Biochemist: The site on our target, protein ApaG from Gammaproteobacteria, is mostly beta strand, with greasy side chains lying among charged and polar ones. How does a nanobody cover that surface without stranding the groups that need partners?

The target sequence is: MSDYQIKVDIKTEYLPRQSEPRKQQYAFAYHIAIANQGSESAQLISRHWIIIDGNQARQEVKGQGVVGEQPLITPGETFRYSSGVILETEVGTMSGTYHMLSETGTPFDAPIPTFLLAIPNAVH

The starting nanobody is: QLQLVESGGGLVQAGGSMRLSCAASGSFSTLVMGWHRQAPGKQRELVAAISNKYTFYDDSVKGRFTISRDNTKNTVYLQMNSLKVEDTAVYYCARLANGTLEPDYWGQGTQVTVSS

Predicted complex (target, then binder):
Amino acid sequence: MSDYQIKVDIKTEYLPRQSEPRKQQYAFAYHIAIANQGSESAQLISRHWIIIDGNQARQEVKGQGVVGEQPLITPGETFRYSSGVILETEVGTMSGTYHMLSETGTPFDAPIPTFLLAIPNAVH
Amino acid sequence: QLQLVESGGGLVQAGGSMRLSCAASGSFSTLVMGWHRQAPGKQRELVAAISNKYTFYDDSVKGRFTISRDNTKNTVYLQMNSLKVEDTAVYYCARLANGTLEPDYWGQGTQVTVSS
């Protein structure tokens, strides 16, 4: 098994009271769990998001840390955080990468699986 | 280099009002700006955001808080009305990445304490 094994799980939520469909504003929360299933501690350094809306418009986000933190995640621990996005369409996807640094100084990437953002009943 | 300086925090009684200000060192007319807060023992959470196109409010503050901006002063404001003890937190001004509510730069924070 790899010394570097990060599992990323995502749960999403449409936010109707923070959305304004008349203005093409659809707000979503995403709740992320980052589990270190490897044998070494790893620090989350930065993230890269790819966001594709229902019109195939692509946006990218790059930034340091998550929610103001660069957590060190030890083997067997899970770091959890929540954030959000506003789309101009009722549906879209996000995917990306966490850029990690092992405790021994080796950089590696943790892929973020593609996940769906959709209002209720917009996609089956 | 972008600099964000918050001001206006302090002590206020429940039911009271307070206005926070965040001055930016450069133009932010094309930026998404936000206010986050961090209560003791909790992670930072987005409270409100503003851009040229939209405003966003967390459900817990909608109707009580108003985010606004003055592009001529490069300043973002958070008007907080009907304050509750649970609004006690350090409030941070942040630049949010375009097209998202993801912060990519933070101010230093200002303490807001709501007493009963």

Structural biologist: Nothing here has been assayed; the structures and all effects on binding are computed predictions. Numbering runs sequentially along each chain, without an antibody scheme. At the start, the binder's CDR3 loop lies across the target's strands, while CDR2 reaches target Gln18, Gln25, Ile86 and Glu88. Each mutant is made from the best design so far and compared with it.

Biochemist: How would you describe the impact of Pro103Ala, in CDR3?

Structural biologist: Positive, the prediction says, so it is carried forward. Alanine keeps proline's backbone hydrogen bond to target Arg47, and binder Lys53 gains one to target Gln25. Removing the ring may let the loop settle more comfortably, though the unchanged local contact doesn't explain the gain.

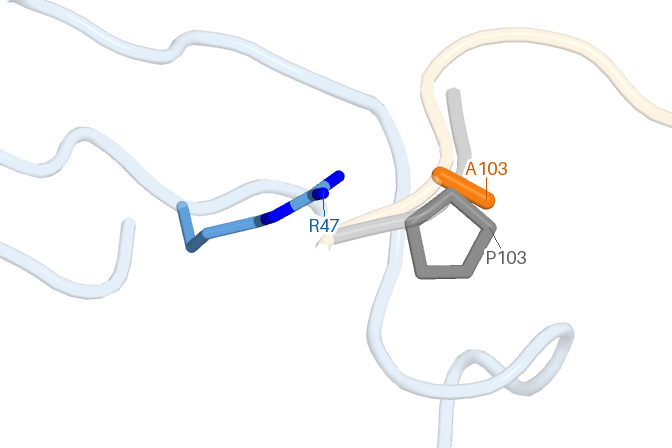
Pro103Ala beside target Arg47, with the old side chain gray, the new one orange and the target's residues blue. The close-ups each come from a single predicted structure, whose polar contacts are dashed; the description keeps to bonds found in a majority of the models.

Biochemist: Does the Phe28Ile mutant hold on more tightly?

Structural biologist: Seemingly not; its predicted grip stays similar, and phenylalanine remains. Neither side chain at this CDR1 position touches the target steadily. Binder Glu102 stops resting against target Trp49, with no evident penalty.

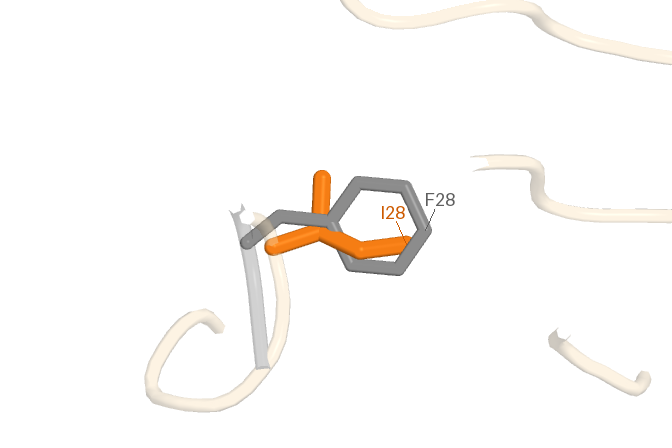
Phe28Ile, with no target residue near enough to draw.

Biochemist: Does Gly99Val, in CDR3, cost us anything?

Structural biologist: No, it gains predicted binding, and we keep it. Glycine only grazes target Gln59, Val85 and Ile86. Valine nestles against target Ile51, Gln59 and Val85, and its backbone hydrogen bonds to that of Ile86. A beta-branched residue favors an extended chain, so it plausibly supports that pairing while covering hydrophobic surface.

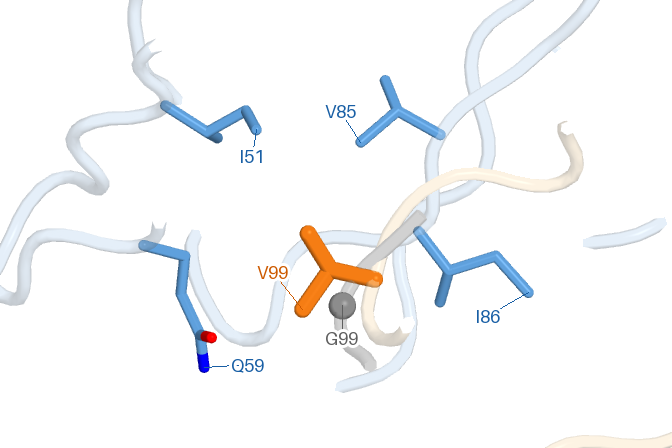
Gly99Val among target Ile51, Gln59, Val85 and Ile86.

Biochemist: Is Phe56Tyr, in CDR2, likely to hurt the interaction?

Structural biologist: No, the modelled interaction stays about the same, so Phe56 stays too. Phenylalanine touches target Leu15, Gln18 and Ile86, whereas tyrosine keeps only Gln18. Binder Tyr57 and Asp59 gain hydrogen bonds to that glutamine, perhaps offsetting the lost hydrophobic contact.

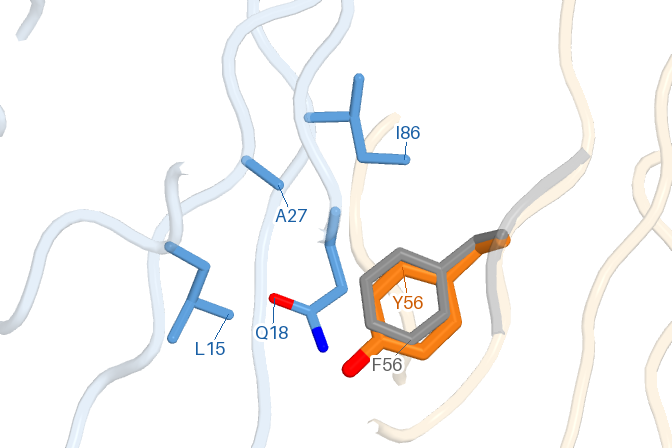
Phe56Tyr with target Leu15, Gln18, Ala27 and Ile86.

Biochemist: Assess whether Leu101Val, in CDR3, damages binding.

Structural biologist: It does; predicted binding suffers badly. Leucine lies against target Gly84 and Ile86. Valine retains the Gly84 contact and their backbone hydrogen bond, but is apparently too short to reach Ile86. The binder also shifts, and its Asp59 and Glu102 lose packing against target Arg17 and Trp49, respectively.

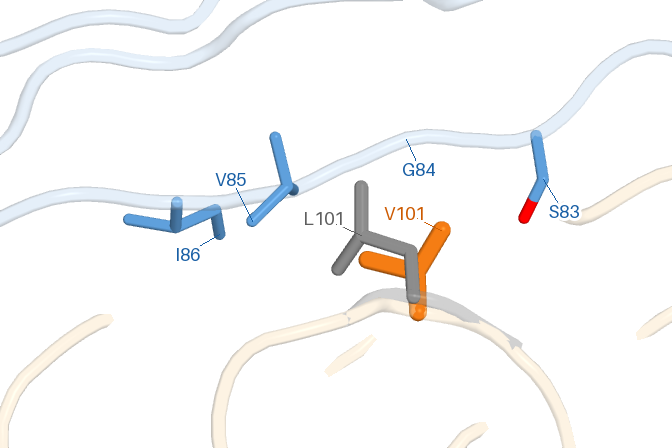
Leu101Val alongside target Ser83, Gly84, Val85 and Ile86.

Biochemist: What is the impact of Ala97Thr, in the same loop?

Structural biologist: Positive, by prediction, and it joins Ala103 and Val99 in the best design so far. Both residues touch target Val61, though threonine may fill the space beside it better. Elsewhere, the backbone of binder Tyr57 gains a hydrogen bond to target Gln18.

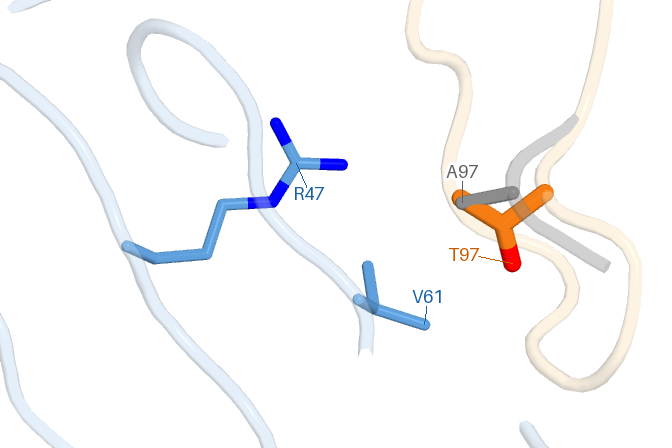
Ala97Thr near target Arg47 and Val61.

Biochemist: Does the Tyr54Thr mutant grip the target more tightly?

Structural biologist: Seemingly not; its modelled grip loosens. This CDR2 tyrosine leans on target Ile86, while threonine touches target Gln25 instead, and binder Lys53 loses its backbone hydrogen bond to Gln25. The broad ring probably shields the isoleucine in a way a small polar side chain cannot.

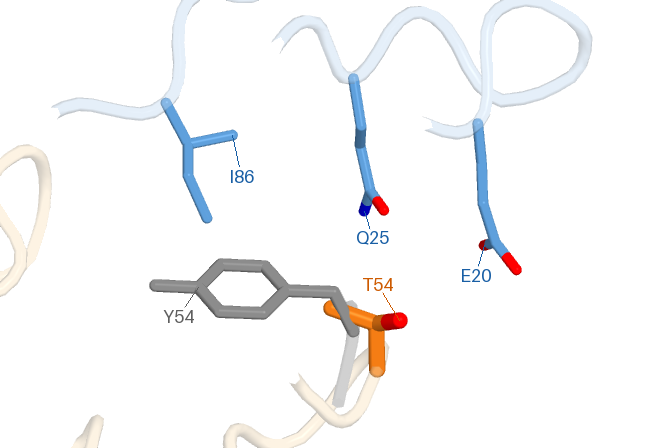
Tyr54Thr with target Glu20, Gln25 and Ile86.

Biochemist: Does Glu102Leu, in CDR3, cost us any binding?

Structural biologist: Yes, the predicted loss is large. Glutamate forms a salt bridge with target Arg47, hydrogen bonds to target Tyr30 and Trp49, and fits against both rings and target Ser83. Leucine offers neither charge nor side-chain hydrogen bonds, which is the likely trouble, but the mutant cannot be placed reliably on the target.

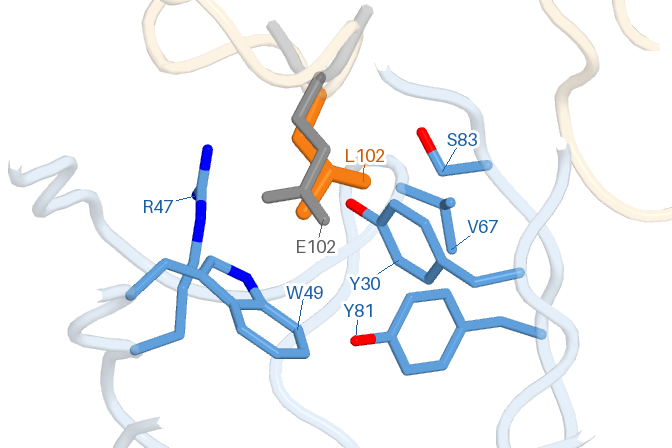
Glu102Leu among target Tyr30, Arg47, Trp49 and Ser83.

Biochemist: Could you tell me whether Val99Ser hurts the interaction?

Structural biologist: Yes, it is expected to hurt greatly. Serine keeps the backbone bond to target Ile86 and the contact with target Gln59, even adding a hydrogen bond there. However, it gives up target Ile51, and binder Tyr57 loses its bond to target Gln18. Taken with glycine's showing, this suggests that hydrophobic cover matters here beyond backbone pairing.

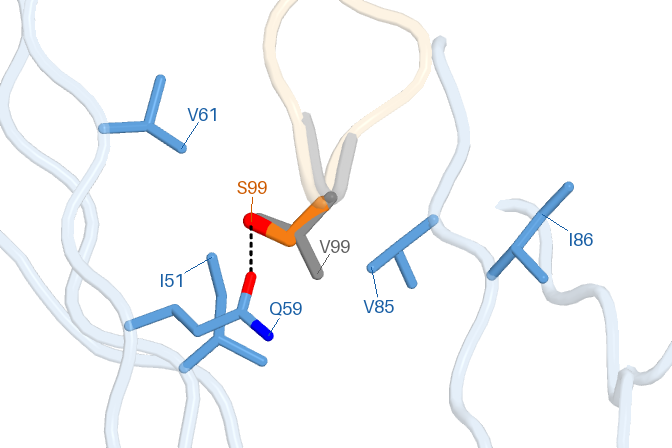
Val99Ser with target Ile51, Gln59, Val85 and Ile86.

Biochemist: Assess whether Leu101His damages binding.

Structural biologist: It does; computed binding suffers severely. Leucine sits on target Gly84 and Ile86, whereas histidine yields no dependable arrangement of the complex. A flat, polar ring presumably suits this nonpolar spot poorly. Since valine also fares badly, both reach and greasiness seem to count.

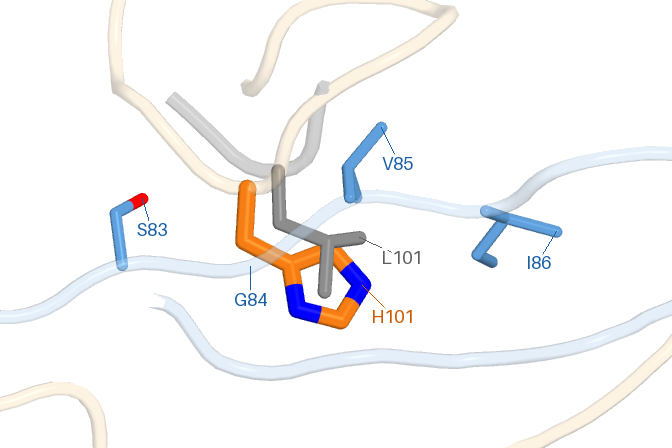
Leu101His beside target Ser83, Gly84, Val85 and Ile86.

Biochemist: How would you describe the impact of Ala103Glu?

Structural biologist: Strongly negative, as modelled. Alanine bonds to target Arg47 through its backbone, and although an acid near arginine sounds attractive, the glutamate mutant finds no convincing placement. Its bulk, or a second negative charge beside binder Glu102, could be responsible.

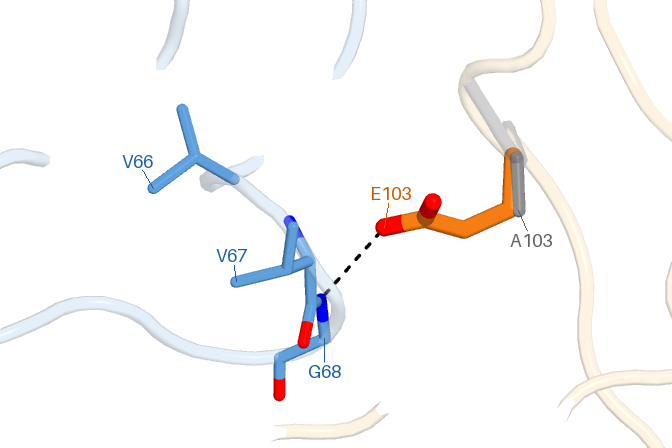
Ala103Glu near target Val66, Val67 and Gly68.

Biochemist: Does the Thr97Leu mutant hold on more tightly?

Structural biologist: Apparently not; its predicted hold weakens. Leucine keeps threonine's contact with target Val61 and adds target Lys62, so lost contacts don't explain the result. The larger side chain may fit less comfortably against this strand.

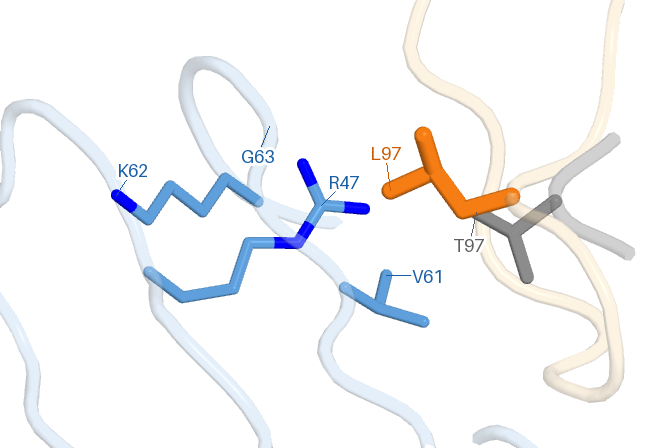
Thr97Leu with target Arg47, Val61, Lys62 and Gly63.

Biochemist: Does Ala103Asp cost us anything?

Structural biologist: Yes, a great deal of predicted binding. With no trustworthy geometry for this mutant, I can't say whether the backbone bond to target Arg47 survives. Shortening the acid brings no rescue, perhaps because aspartate is still charged and larger than alanine.

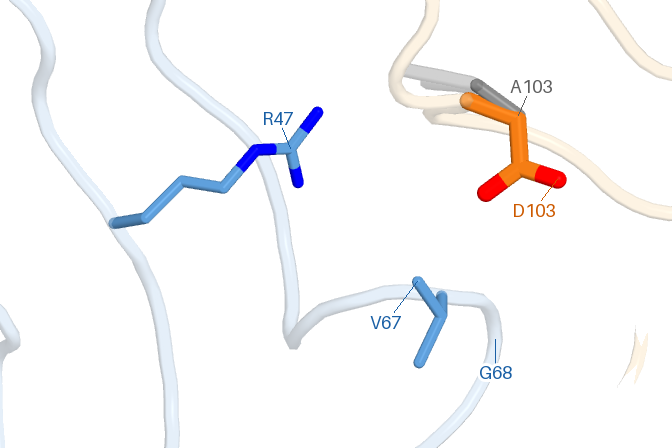
Ala103Asp beside target Arg47, Val67 and Gly68.

Biochemist: Is Glu102Trp likely to hurt the interaction?

Structural biologist: Yes, heavily, according to the prediction, and where the binder sits becomes uncertain. A bulky, neutral indole cannot reproduce glutamate's network with target Tyr30, Arg47 and Trp49. As with leucine, I infer that the carboxylate is missed, however aromatic the surroundings.

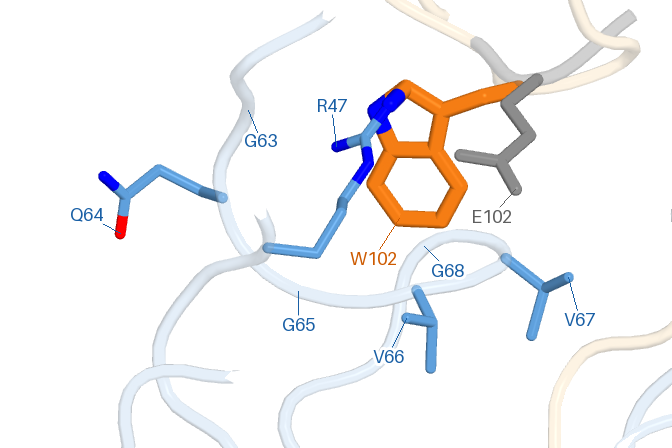
Glu102Trp with target Arg47 and the stretch from Gly63 to Gly68.

Biochemist: Assess whether Thr100Gln, in CDR3, damages binding.

Structural biologist: It does; modelled binding falls sharply. In the best design so far, threonine just brushes its target neighbors, including Tyr30, Ile51 and Val61. Glutamine hydrogen bonds to target Tyr30 and Arg47 and presses against Trp49 and Val61. Meanwhile, binder Glu102 loses its packing with Tyr30 and its hydrogen bond to Trp49, and binder Ala103 loses its bond to Arg47. Glutamine seems to compete for partners its neighbors already serve.

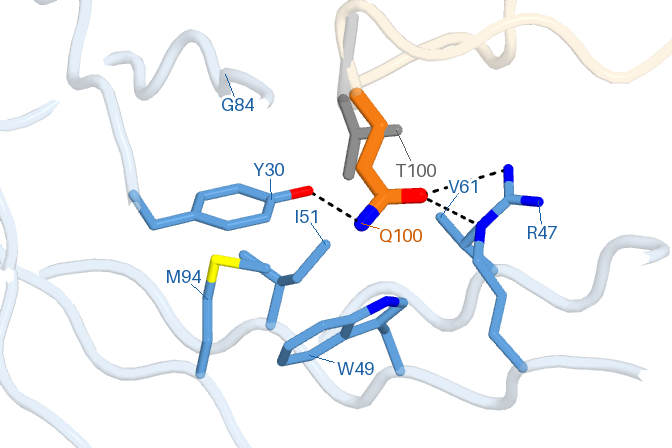
Thr100Gln among target Tyr30, Arg47, Trp49, Ile51 and Val61.

Biochemist: What impact does Thr97Met have?

Structural biologist: A negative one, the prediction suggests. Methionine extends beyond threonine's partner, target Val61, to touch target Arg47, Lys62 and Gly63 as well, while binder Tyr57 loses its bond to target Gln18. Like leucine, it may simply be too long for this position.

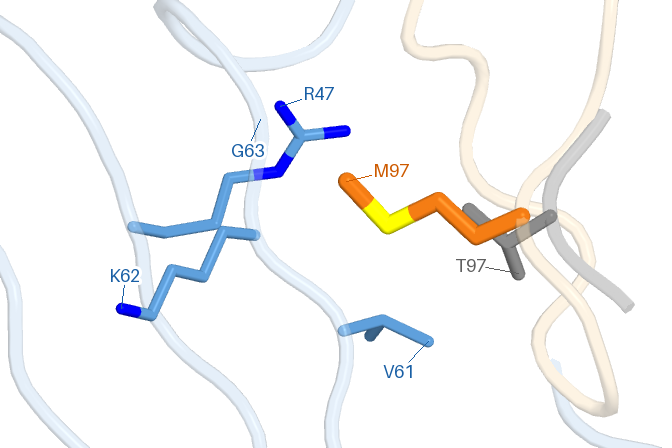
Thr97Met near target Arg47, Val61, Lys62 and Gly63.

Biochemist: Does Tyr57Lys, in CDR2, tighten the hold?

Structural biologist: Seemingly not; the computed hold is similar, and tyrosine is retained. Either residue hydrogen bonds to target Gln18 through its backbone, which probably explains why such different side chains are tolerated.

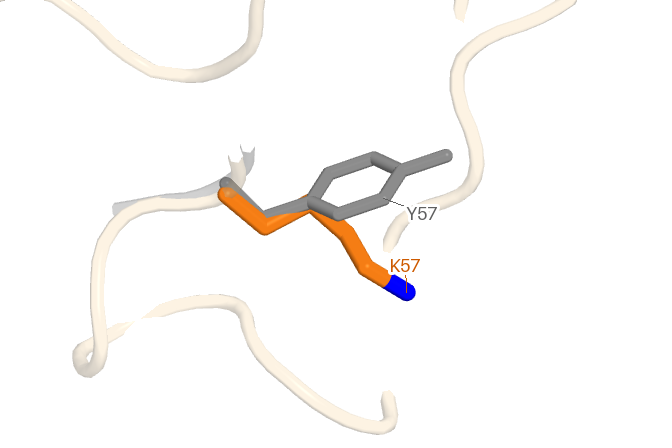
Tyr57Lys, with no target residue close enough to show.

Biochemist: Does Ala103Leu cost us any binding?

Structural biologist: Yes, the expected loss is large. The backbone bond to target Arg47 persists, and binder Thr100 gains contact with target Ile51. But binder Leu101 loses its backbone bond and packing with target Gly84, and binder Glu102 no longer rests on target Tyr30. Even uncharged bulk appears to displace the loop, consistent with alanine outperforming all four larger residues here.

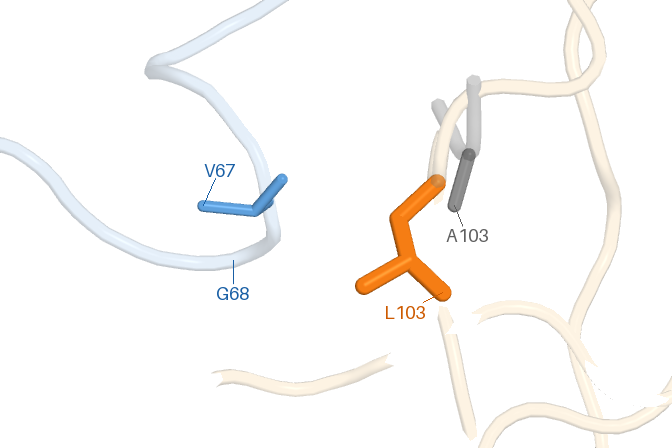
Ala103Leu beside target Val67 and Gly68.

Biochemist: Which design comes out best overall?

Structural biologist: The one combining Ala97Thr, Gly99Val and Pro103Ala. It is predicted to bind far better than the start, with a confidently modelled interface.

Its sequence is: QLQLVESGGGLVQAGGSMRLSCAASGSFSTLVMGWHRQAPGKQRELVAAISNKYTFYDDSVKGRFTISRDNTKNTVYLQMNSLKVEDTAVYYCARLTNVTLEADYWGQGTQVTVSS

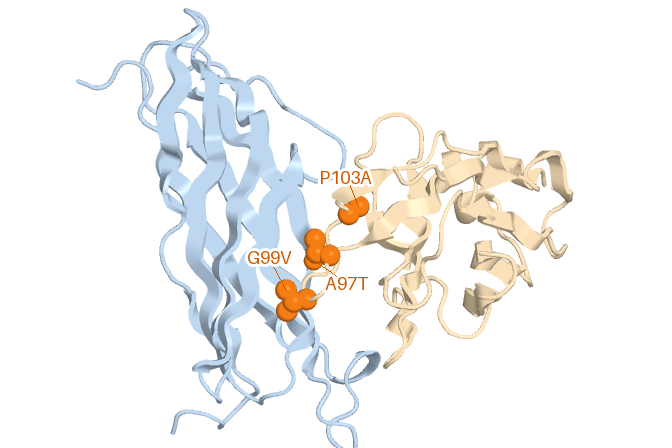
The whole final complex, with the target pale blue, the binder pale orange, and binder Thr97, Val99 and Ala103 side chains as orange spheres.

Biochemist: So what does this target want from a binder?

Structural biologist: The predictions favor a CDR3 that pairs its backbone with target Gly84 and Ile86 while covering the nearby isoleucines, with binder Val99 on Ile51 and Leu101 on Ile86. They favor glutamate at binder position 102, meeting target Tyr30, Arg47 and Trp49, and compact residues around these anchors: threonine at 97 and 100, alanine at 103.

In CDR2, they prefer Tyr54's ring against target Ile86. Salt bridges from binder Lys53 to target Glu88 and from binder Asp59 to target Arg17 also appear, as does binder Trp106 against target Val67 and Gly68, though no mutant tests them. Binder positions 28, 56 and 57 tolerate the single change tried at each.

The predictions argue against polar replacements at 99 or 101, a shorter side chain at 101, hydrophobic replacements at 102, and longer side chains at 97, 100 or 103, even when those make additional contacts.